Target, the ATP-dependent Clp protease ATP-binding subunit ClpX from Clostridia (possibly a single domain): MRILQEPKNALVKQYKKLFELDSVDLEFDEEALRAIAKKAIDRNTGARGLRSIVESVMMETMYEIPSREDIKKVIVTKESVADETQPIMVLKDKEESA

Starting nanobody: QVQLVESGGGLVQAGGSLRLSCAASGSTLSTYAVGWYRQAPGKQRELVAVITSRGSTYYADSVEGRSTISSDNAKNTVYLQLSSLKPEDTAVYYCNAGEKIGGWYIFNGDYWGQGTQVTVSS

Predicted structure:
């Protein structure tokens, strides 16, 4: 499926860069990206509607994640976009080799 | 506490396929996500794929298009099908469970089993 690439890619890149400042690797899976685009299409909105959808998906994560030091990766899934769960949280290995 | 045992690894030629199994005991996987990881010699362990208890999946870029993660709830087992295998896929593969707590699937990095060795020859 071809998705709304330019506005969505820019927005995803902005969130990834923000999470990188806290040393967290943010990923969106393919199904999550499709779900976001579908919501924007279903609401008959442009790039502004896309931003609102992503902000809603990320709201609790943006509140919780930057204050934690044990998070390695966050993965946004289709379930997260459907507001059924929070994203997947992958914690750092306590004894990661150097 | 759920306990996981990896199996299905082996020696395979480049271009071949393997199906890895992550068998759970002690608890059902109904409230867990299962993640497959791998660790090549001299490298850090990396996440390869995840399946949630509701069937949503995630794949790392390195295996996207060449892997399929699936679950069989009747057998309390998660599978990782690897295809078009490359020598770069040589690693010990581990599975880990992320329990759903407070709406989050959380993968704790403190506990790892023995894993299952995948060796891809050129």
């Amino acid at each position: 499926m071809r998705i709304l690439q330019e506005p969505k890619n820019a927005l995803v890149k902005q969130y990834k860069k923000l999470f990188e400042l806290d040393s967290v690797d943010l990923e969106f899976d393919e199904e999550a990206l499709r779900a976001i685009a579908k919501k924007a299409i279903d609401r008959n909105t442009g790039a502004r509607g896309l931003r609102s959808i992503v902000e809603s998906v990320m709201m609790e994560t943006m509140y919780e994640i930057p204050s934690r030091e044990d998070i390695k990766k966050v993965i946004v899934t289709k379930e997260s976009v459907a507001d059924e769960t929070q994203p997947i949280m992958v914690l750092k290995d306590k004894e990661e080799s150097a | 506490q759920v306990q996981l045992v990896e199996s299905g690894g082996g020696l395979v030629q480049a271009g071949g396929s393997l199906r890895l199994s992550c068998a759970a005991s002690g608890s059902t996987l109904s409230t867990y996500a299962v993640g497959w990881y791998r660790q090549a010699p001299g490298k850090q362990r990396e996440l390869v794929a995840v399946i949630t208890s509701r069937g949503s999946t995630y794949y790392a870029d390195s295996v996207e298009g060449r892997s399929t993660i699936s679950s069989d709830n009747a057998k309390n087992t998660v599978y990782l099908q690897l295809s078009s295998l490359k020598p770069e896929d040589t690693a010990v593969y581990y599975c880990n469970a992320g329990e759903k707590i407070g709406g989050w699937y959380i993968f704790n990095g403190d506990y790892w089993g023995q894993g299952t060795q995948v060796t891809v020859s050129s």

The site centres on a target strand running from I88 to L91, which pairs backbone to backbone with the nanobody's CDR3. CDR3 also reaches a helix bearing E60, T61 and E64, and the loop residue K94. CDR2 covers target E79 and a patch formed by E27, D29 and I75.

All structures and binding changes here are computed, and none has been checked by measurement. Numbering is sequential along each chain. Substituted residues are always the binder's, and the residues they contact are the target's. The baseline is the best design so far, initially the starting nanobody.

## Round 1: Y105V and F107Y

In CDR3, Y105 rests on I88 and F107 on I88 and V90, while their backbones pair with the target strand. Set against the baseline, the variant's predicted binding is far inferior.

No reliable complex emerges. Valine may cover I88 poorly, or the added hydroxyl may suit a nonpolar surface badly.

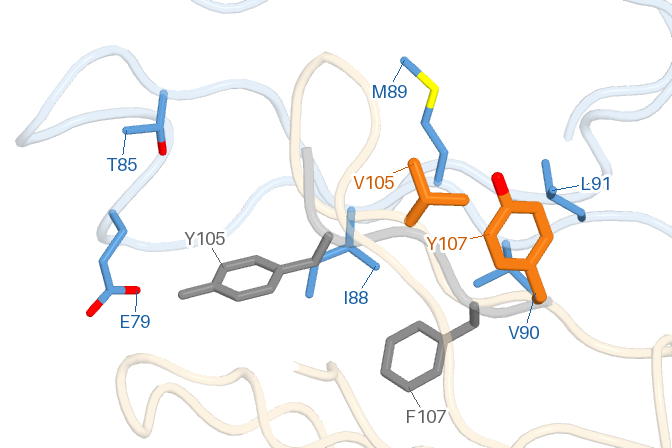
F107Y and Y105V near target I88, M89 and V90, with old side chains gray, new ones orange and target residues blue. Only one of the repeated predictions is pictured each time, with dashes for its possible hydrogen bonds; a bond that most other predictions lack is treated as absent in the text.

## Round 2: W104L and D110R

W104 in CDR3 lies against E60, T61, E64, Q86, P87 and M89, and D110 forms a salt bridge with K94. With these substitutions, predicted affinity falls sharply.

The binder's placement is uncertain. Leucine offers less surface than an aromatic ring, and arginine would face a like charge at K94, so either could be responsible.

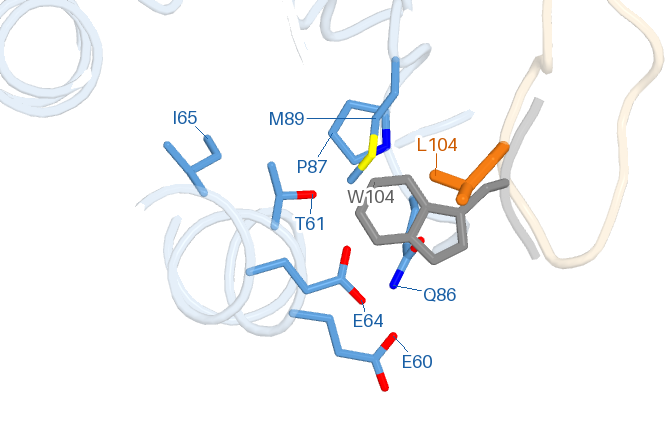
W104L beside target T61, E64, P87 and M89.

## Round 3: R54N and G103V

R54 in CDR2 touches E79 and forms a salt bridge with E84. G103 in CDR3 makes a backbone hydrogen bond with Q86. The pair is predicted to be strongly unfavorable for binding.

The model settles on no clear arrangement. Asparagine gives up a charge that complements this acidic surface, and valine may restrict a backbone that needs glycine's freedom.

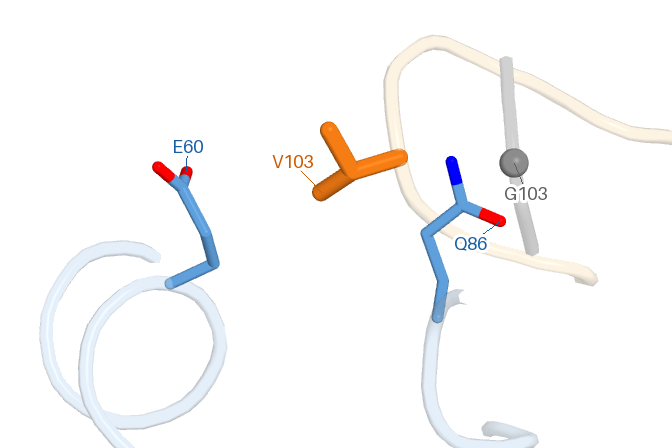
G103V near target E60 and Q86.

## Round 4: I106R and F107Y

I106 lies against M89 and L91, and F107 against I88 and V90, all on the target strand. The variant is predicted to be a much weaker binder than the baseline.

Its contacts cannot be read with confidence. Both substitutions bring polar groups to a hydrophobic stretch, a plausible cost.

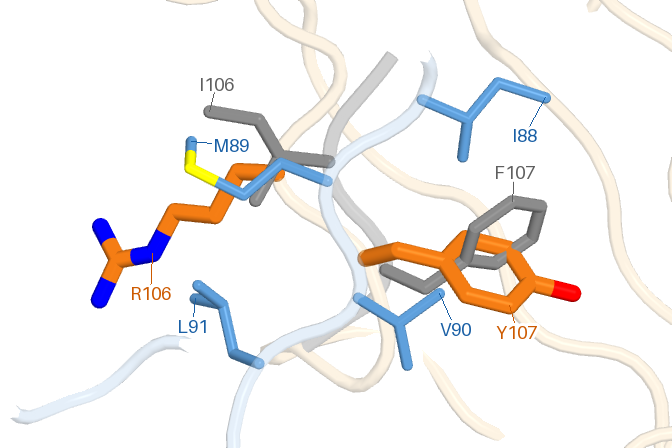
F107Y and I106R along target I88, M89, V90 and L91.

## Round 5: I106K and D110M

I106 covers M89 and L91, while D110 pairs with K94. Compared with the baseline, modelled binding is far poorer.

There is no dependable structure to inspect. Lysine would put a charge on nonpolar residues near target R68, and methionine cannot keep the salt bridge.

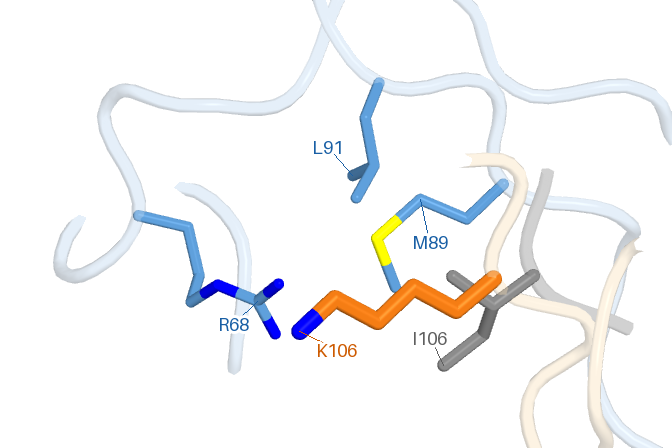
I106K near target R68, M89 and L91.

## Round 6: F107N and D110L

F107 sits on I88 and V90, and D110 offsets the charge of K94. Once both are replaced, computed affinity drops steeply.

No convincing bound model results. The pair probably mismatches both surfaces, offering a polar amide to the hydrophobic one and a hydrocarbon to the charged one.

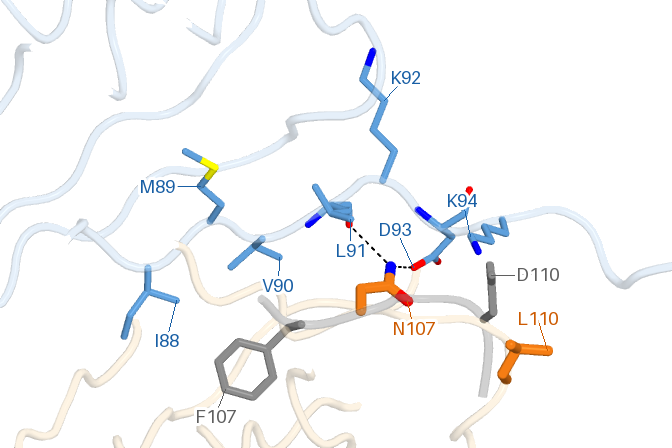
F107N and D110L beside the target stretch from I88 to K94.

## Round 7: S56K and I106V

S56 in CDR2 hydrogen-bonds to E79, and I106 contacts M89 and L91. These substitutions are expected to be highly unfavorable for binding.

The binding geometry is unresolved. Although lysine complements E79 in charge, it may be too long to replace a close hydroxyl bond. Valine also trims the hydrophobic surface at 106.

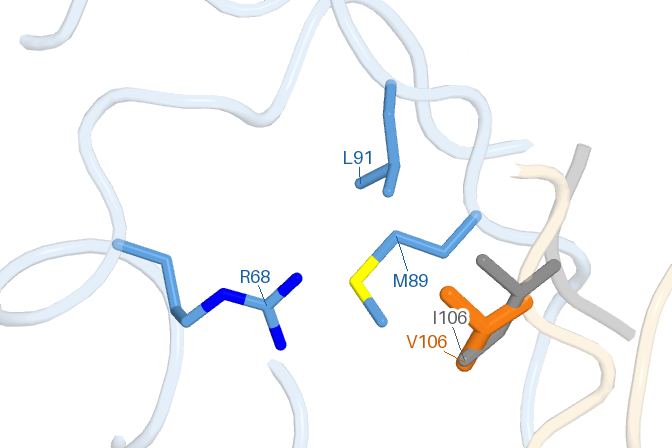
I106V near target R68, M89 and L91.

## Round 8: S56T and W104Y

S56 bonds to E79, while W104 spans the helix at E60, T61 and E64 and the segment at Q86, P87 and M89. The variant is a stronger predicted binder than the baseline, and both substitutions carry forward.

T56 keeps the E79 bond. Y104 lets go of E60 but hydrogen-bonds to the side chain and backbone of T61, and binder I106 loses touch with M89. A ring with a polar tip plausibly suits this partly polar site, though threonine may contribute too.

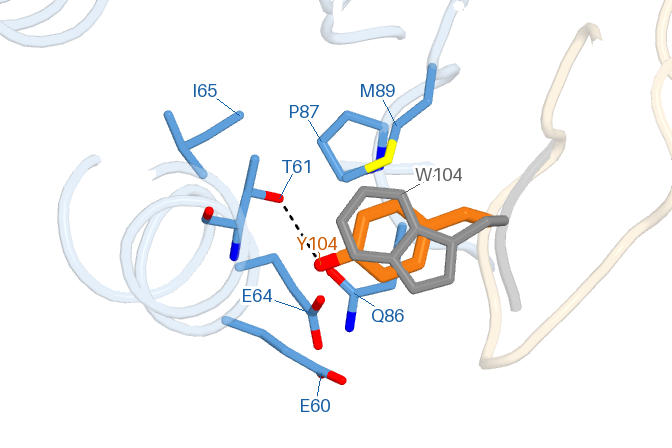
W104Y among target T61, E64, Q86, P87 and M89.

## Round 9: T31N and F107M

T31 in CDR1 has no lasting target contact. F107 lies on I88 and V90 and pairs through its backbone with M89 and L91. Predicted binding is superior to the baseline's, and this variant becomes the new baseline.

M107 preserves those contacts, and N31 adds none. Binder I106 regains M89, while binder R54 moves its salt bridge from E84 to D83. Flexible methionine may let the strands settle together, but its effect is not separated from that of T31N.

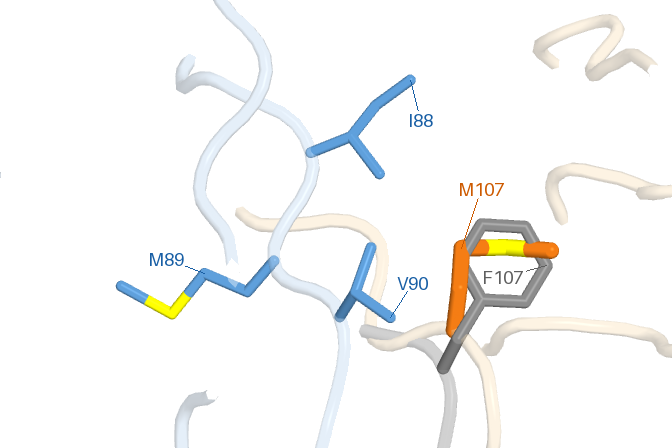
F107M against target I88, M89 and V90.

## Round 10: Y58S and M107F

Y58 in CDR2 hydrogen-bonds to E27 and covers D29 and I75, while M107 lies on I88 and V90. After these substitutions, predicted affinity falls a long way.

The complex cannot be modelled reliably. Phenylalanine at 107 was accommodated in earlier baselines, so losing the ring at 58 is the likelier cause.

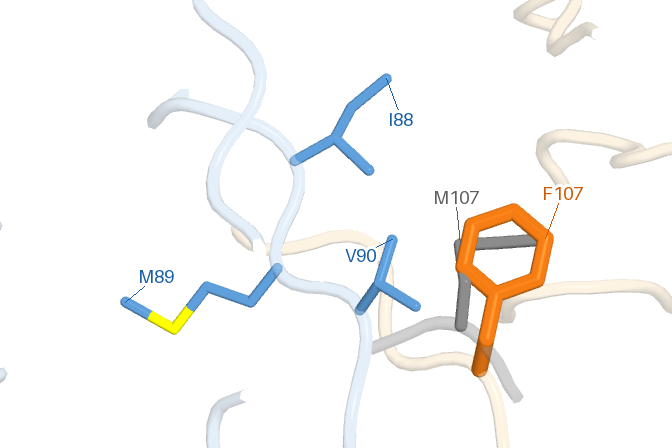
M107F near target I88, M89 and V90.

## Round 11: Y104F and Y105N

Y104 hydrogen-bonds to T61 and Q86. Y105 rests on I88, with its backbone paired to M89. The combination is computed to be unfavorable for binding.

F104 fills much the same space but loses those hydrogen bonds. N105 retains its contacts and adds a backbone bond to P87. The missing hydroxyl at 104 is a reasonable explanation, although the smaller side chain at 105 may also matter.

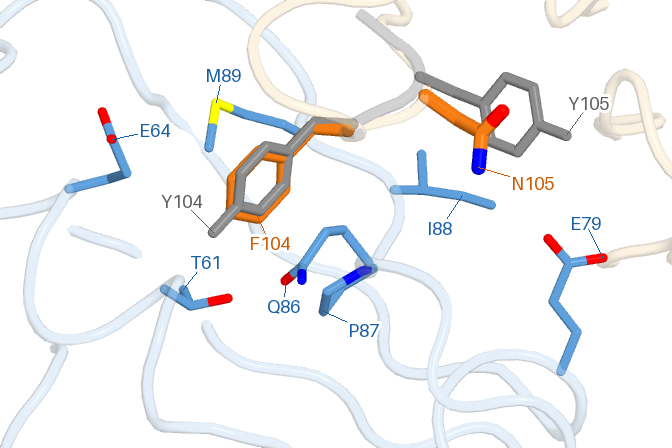
Y104F and Y105N near target T61, Q86, P87, I88 and M89.

## Round 12: R54Y and I106N

R54 touches E79 and forms a salt bridge with D83, and I106 covers M89 and L91. The variant is modelled as a weaker binder than the baseline.

Y54 touches only T85. N106 hydrogen-bonds to R68 and keeps L91 but leaves M89. Hydrogen bonds from binder T52 to E79 and from binder Y104 to T61 also go. The new polar contact apparently cannot repay these losses.

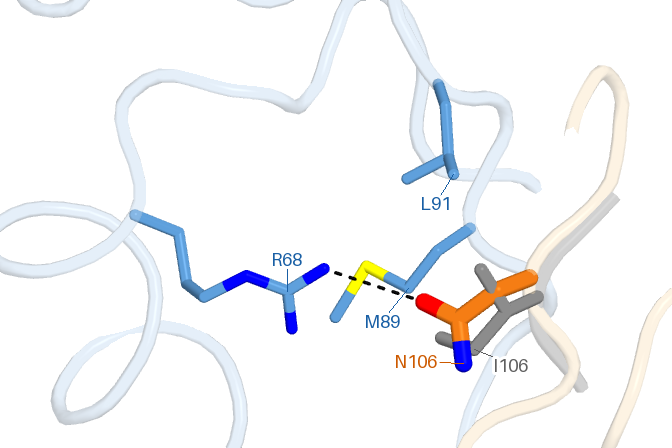
I106N beside target R68, M89 and L91.

## Round 13: Y58W and K100I

Y58 bonds to E27 and lies over D29 and I75. K100 in CDR3 has no persistent target contact in this baseline. Binding is predicted to be better, and both substitutions are kept.

W58 makes the same contacts, and I100 stays clear of the target. Binder R54 gains T85 and binder Y105 gains E79, while binder M107 leaves I88. The broader indole may cover the patch better while still donating a hydrogen bond, but the contacts do not settle which substitution helps.

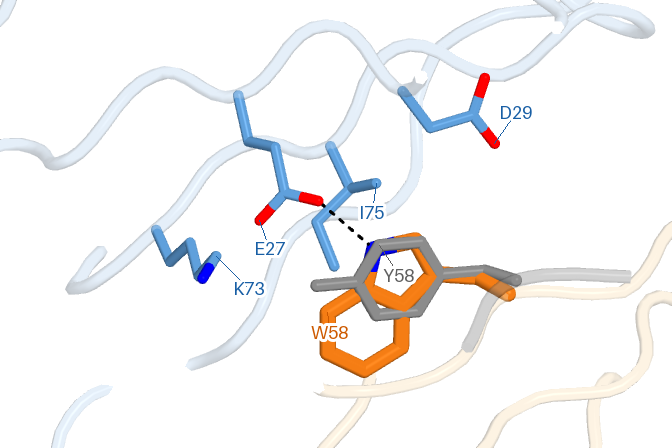
Y58W over target E27, D29, K73 and I75.

## Round 14: Y105F and M107I

Y105 now hydrogen-bonds to E79 as well as resting on I88, and M107 contacts V90. With this pair, expected affinity drops greatly.

Both backbones stay paired with the strand, and I107 keeps V90. F105 loses E79 and I88, binder T52 loses E79, and binder V50 loses I88. The tyrosine hydroxyl may help organize the area where CDR2 and CDR3 meet, though branched isoleucine could also disturb it.

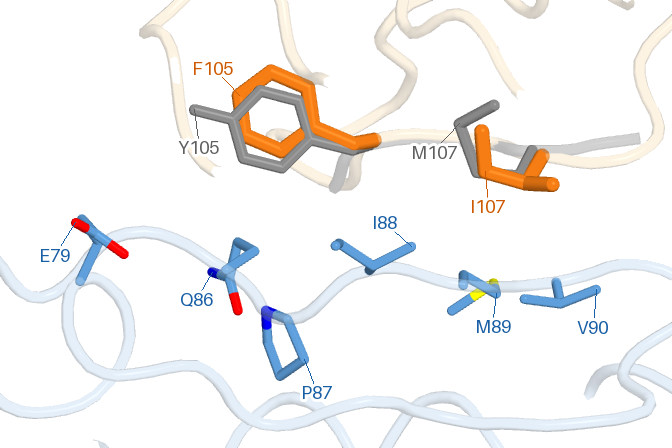
Y105F and M107I near target E79, I88, M89 and V90.

## Round 15: G102E and Y104H

G102 in CDR3 only grazes E60 and Q86, while Y104 bonds to T61 and lies against Q86, P87 and M89. The pair is unfavorable for predicted binding.

E102 sits close to the like charge of E64. H104 keeps Q86, P87 and M89 but no longer reaches T61. Repulsion and the shorter ring probably both contribute.

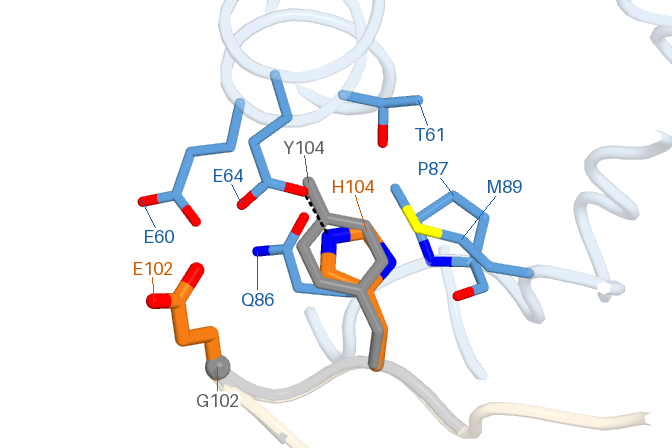
Y104H and G102E near target E60, T61, E64 and Q86.

## Round 16: W58P and G109H

W58 bonds to E27 and covers D29 and I75. G109 in CDR3 brushes L91. The variant is computed to be a far weaker binder than the baseline.

P58 keeps D29 and I75 but loses E27, and binder R54 loses its salt bridge with E79. H109 gains a bond to the L91 backbone and contact with D93. Proline, small and unable to donate a hydrogen bond, seems the likelier liability.

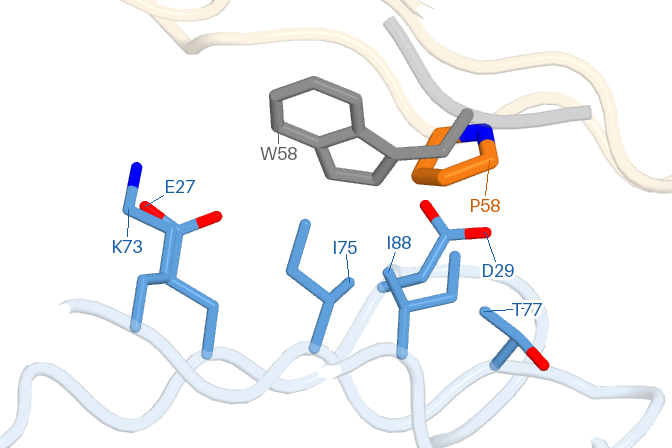
W58P near target E27, D29 and I75.

## Round 17: G103D and D110T

G103 makes only glancing contact with Q86, and D110 holds the salt bridge with K94. Against the baseline, predicted binding is much worse.

D103 rests against Q86, while T110 has no stable target contact. The lost salt bridge is a likely cost, and aspartate may also strain the loop or add unwelcome charge near target E60.

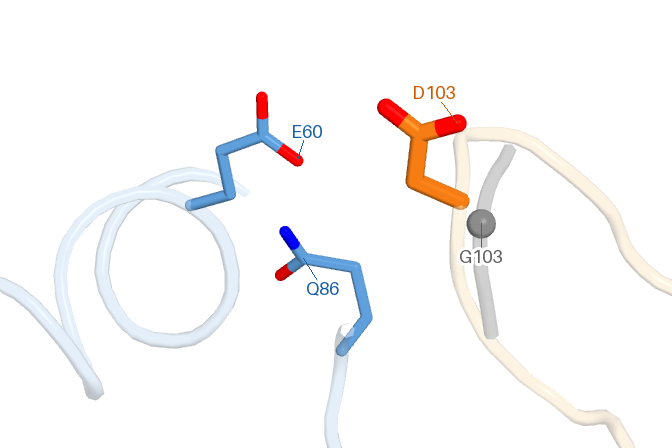
G103D beside target E60 and Q86.

## Round 18: V50M and G103P

V50 in CDR2 touches I88, and G103 lies at the edge of Q86. These substitutions lower modelled affinity severely.

No trustworthy complex is obtained. Methionine may crowd I88, and proline may force CDR3 out of its binding shape.

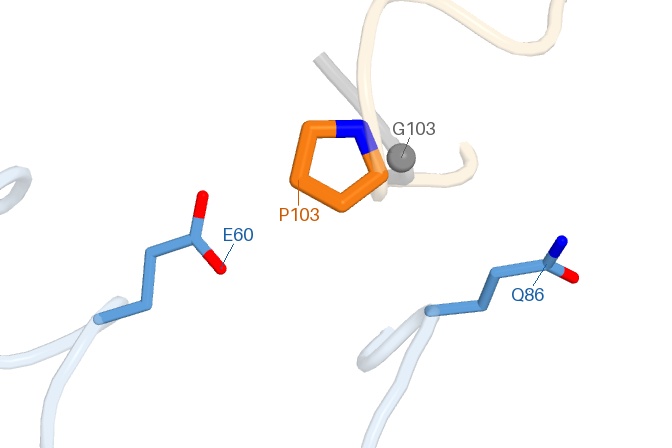
G103P near target E60 and Q86.

## The resulting design

The best design is the round 13 variant, which carries T31N, S56T, Y58W, K100I, W104Y and F107M. It is predicted to bind far better than the starting nanobody, with a confidently modelled interface.

Final sequence: QVQLVESGGGLVQAGGSLRLSCAASGSTLSNYAVGWYRQAPGKQRELVAVITSRGTTWYADSVEGRSTISSDNAKNTVYLQLSSLKPEDTAVYYCNAGEIIGGYYIMNGDYWGQGTQVTVSS

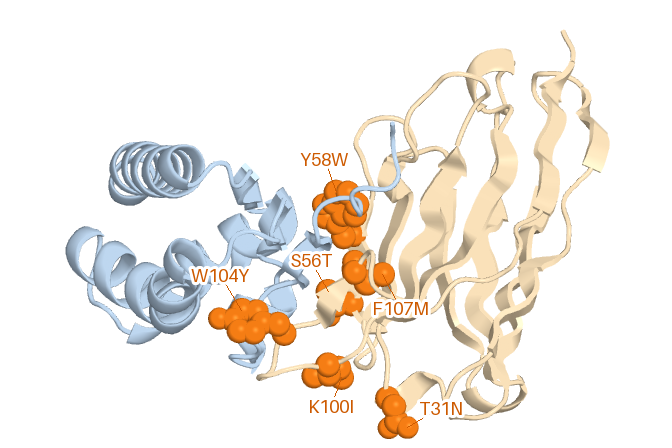
The whole final complex, with the target pale blue, the binder pale orange and side chains that differ from the start as orange spheres.

## What the target wants

Substitutions were tested in pairs, so preferences at single positions are inferences. The predictions favor a CDR3 whose residues 105 to 107 pair with the target strand. Binder 106 is best as isoleucine over M89 and L91, and 107 as methionine against V90. Tyrosines at 104 and 105 supply both rings for packing and hydroxyls for target T61 and E79. Binder N108 bonds to L91 and D93, and an acidic residue at 110 meets K94.

In CDR2, the predictions favor small hydroxyl-bearing residues at 52 and 56 for target E79, arginine at 54 for E79 and D83, and valine at 50 against I88. Position 58 suits a large aromatic that can hydrogen-bond to E27 while covering D29 and I75.

They weigh against polar or charged side chains at binder 106 and 107, an acid at 102 near target E64, and proline at 58. Every variant that replaces binder R54, G103 or D110, or removes the tyrosine hydroxyl at 104 or 105, is predicted to bind less well.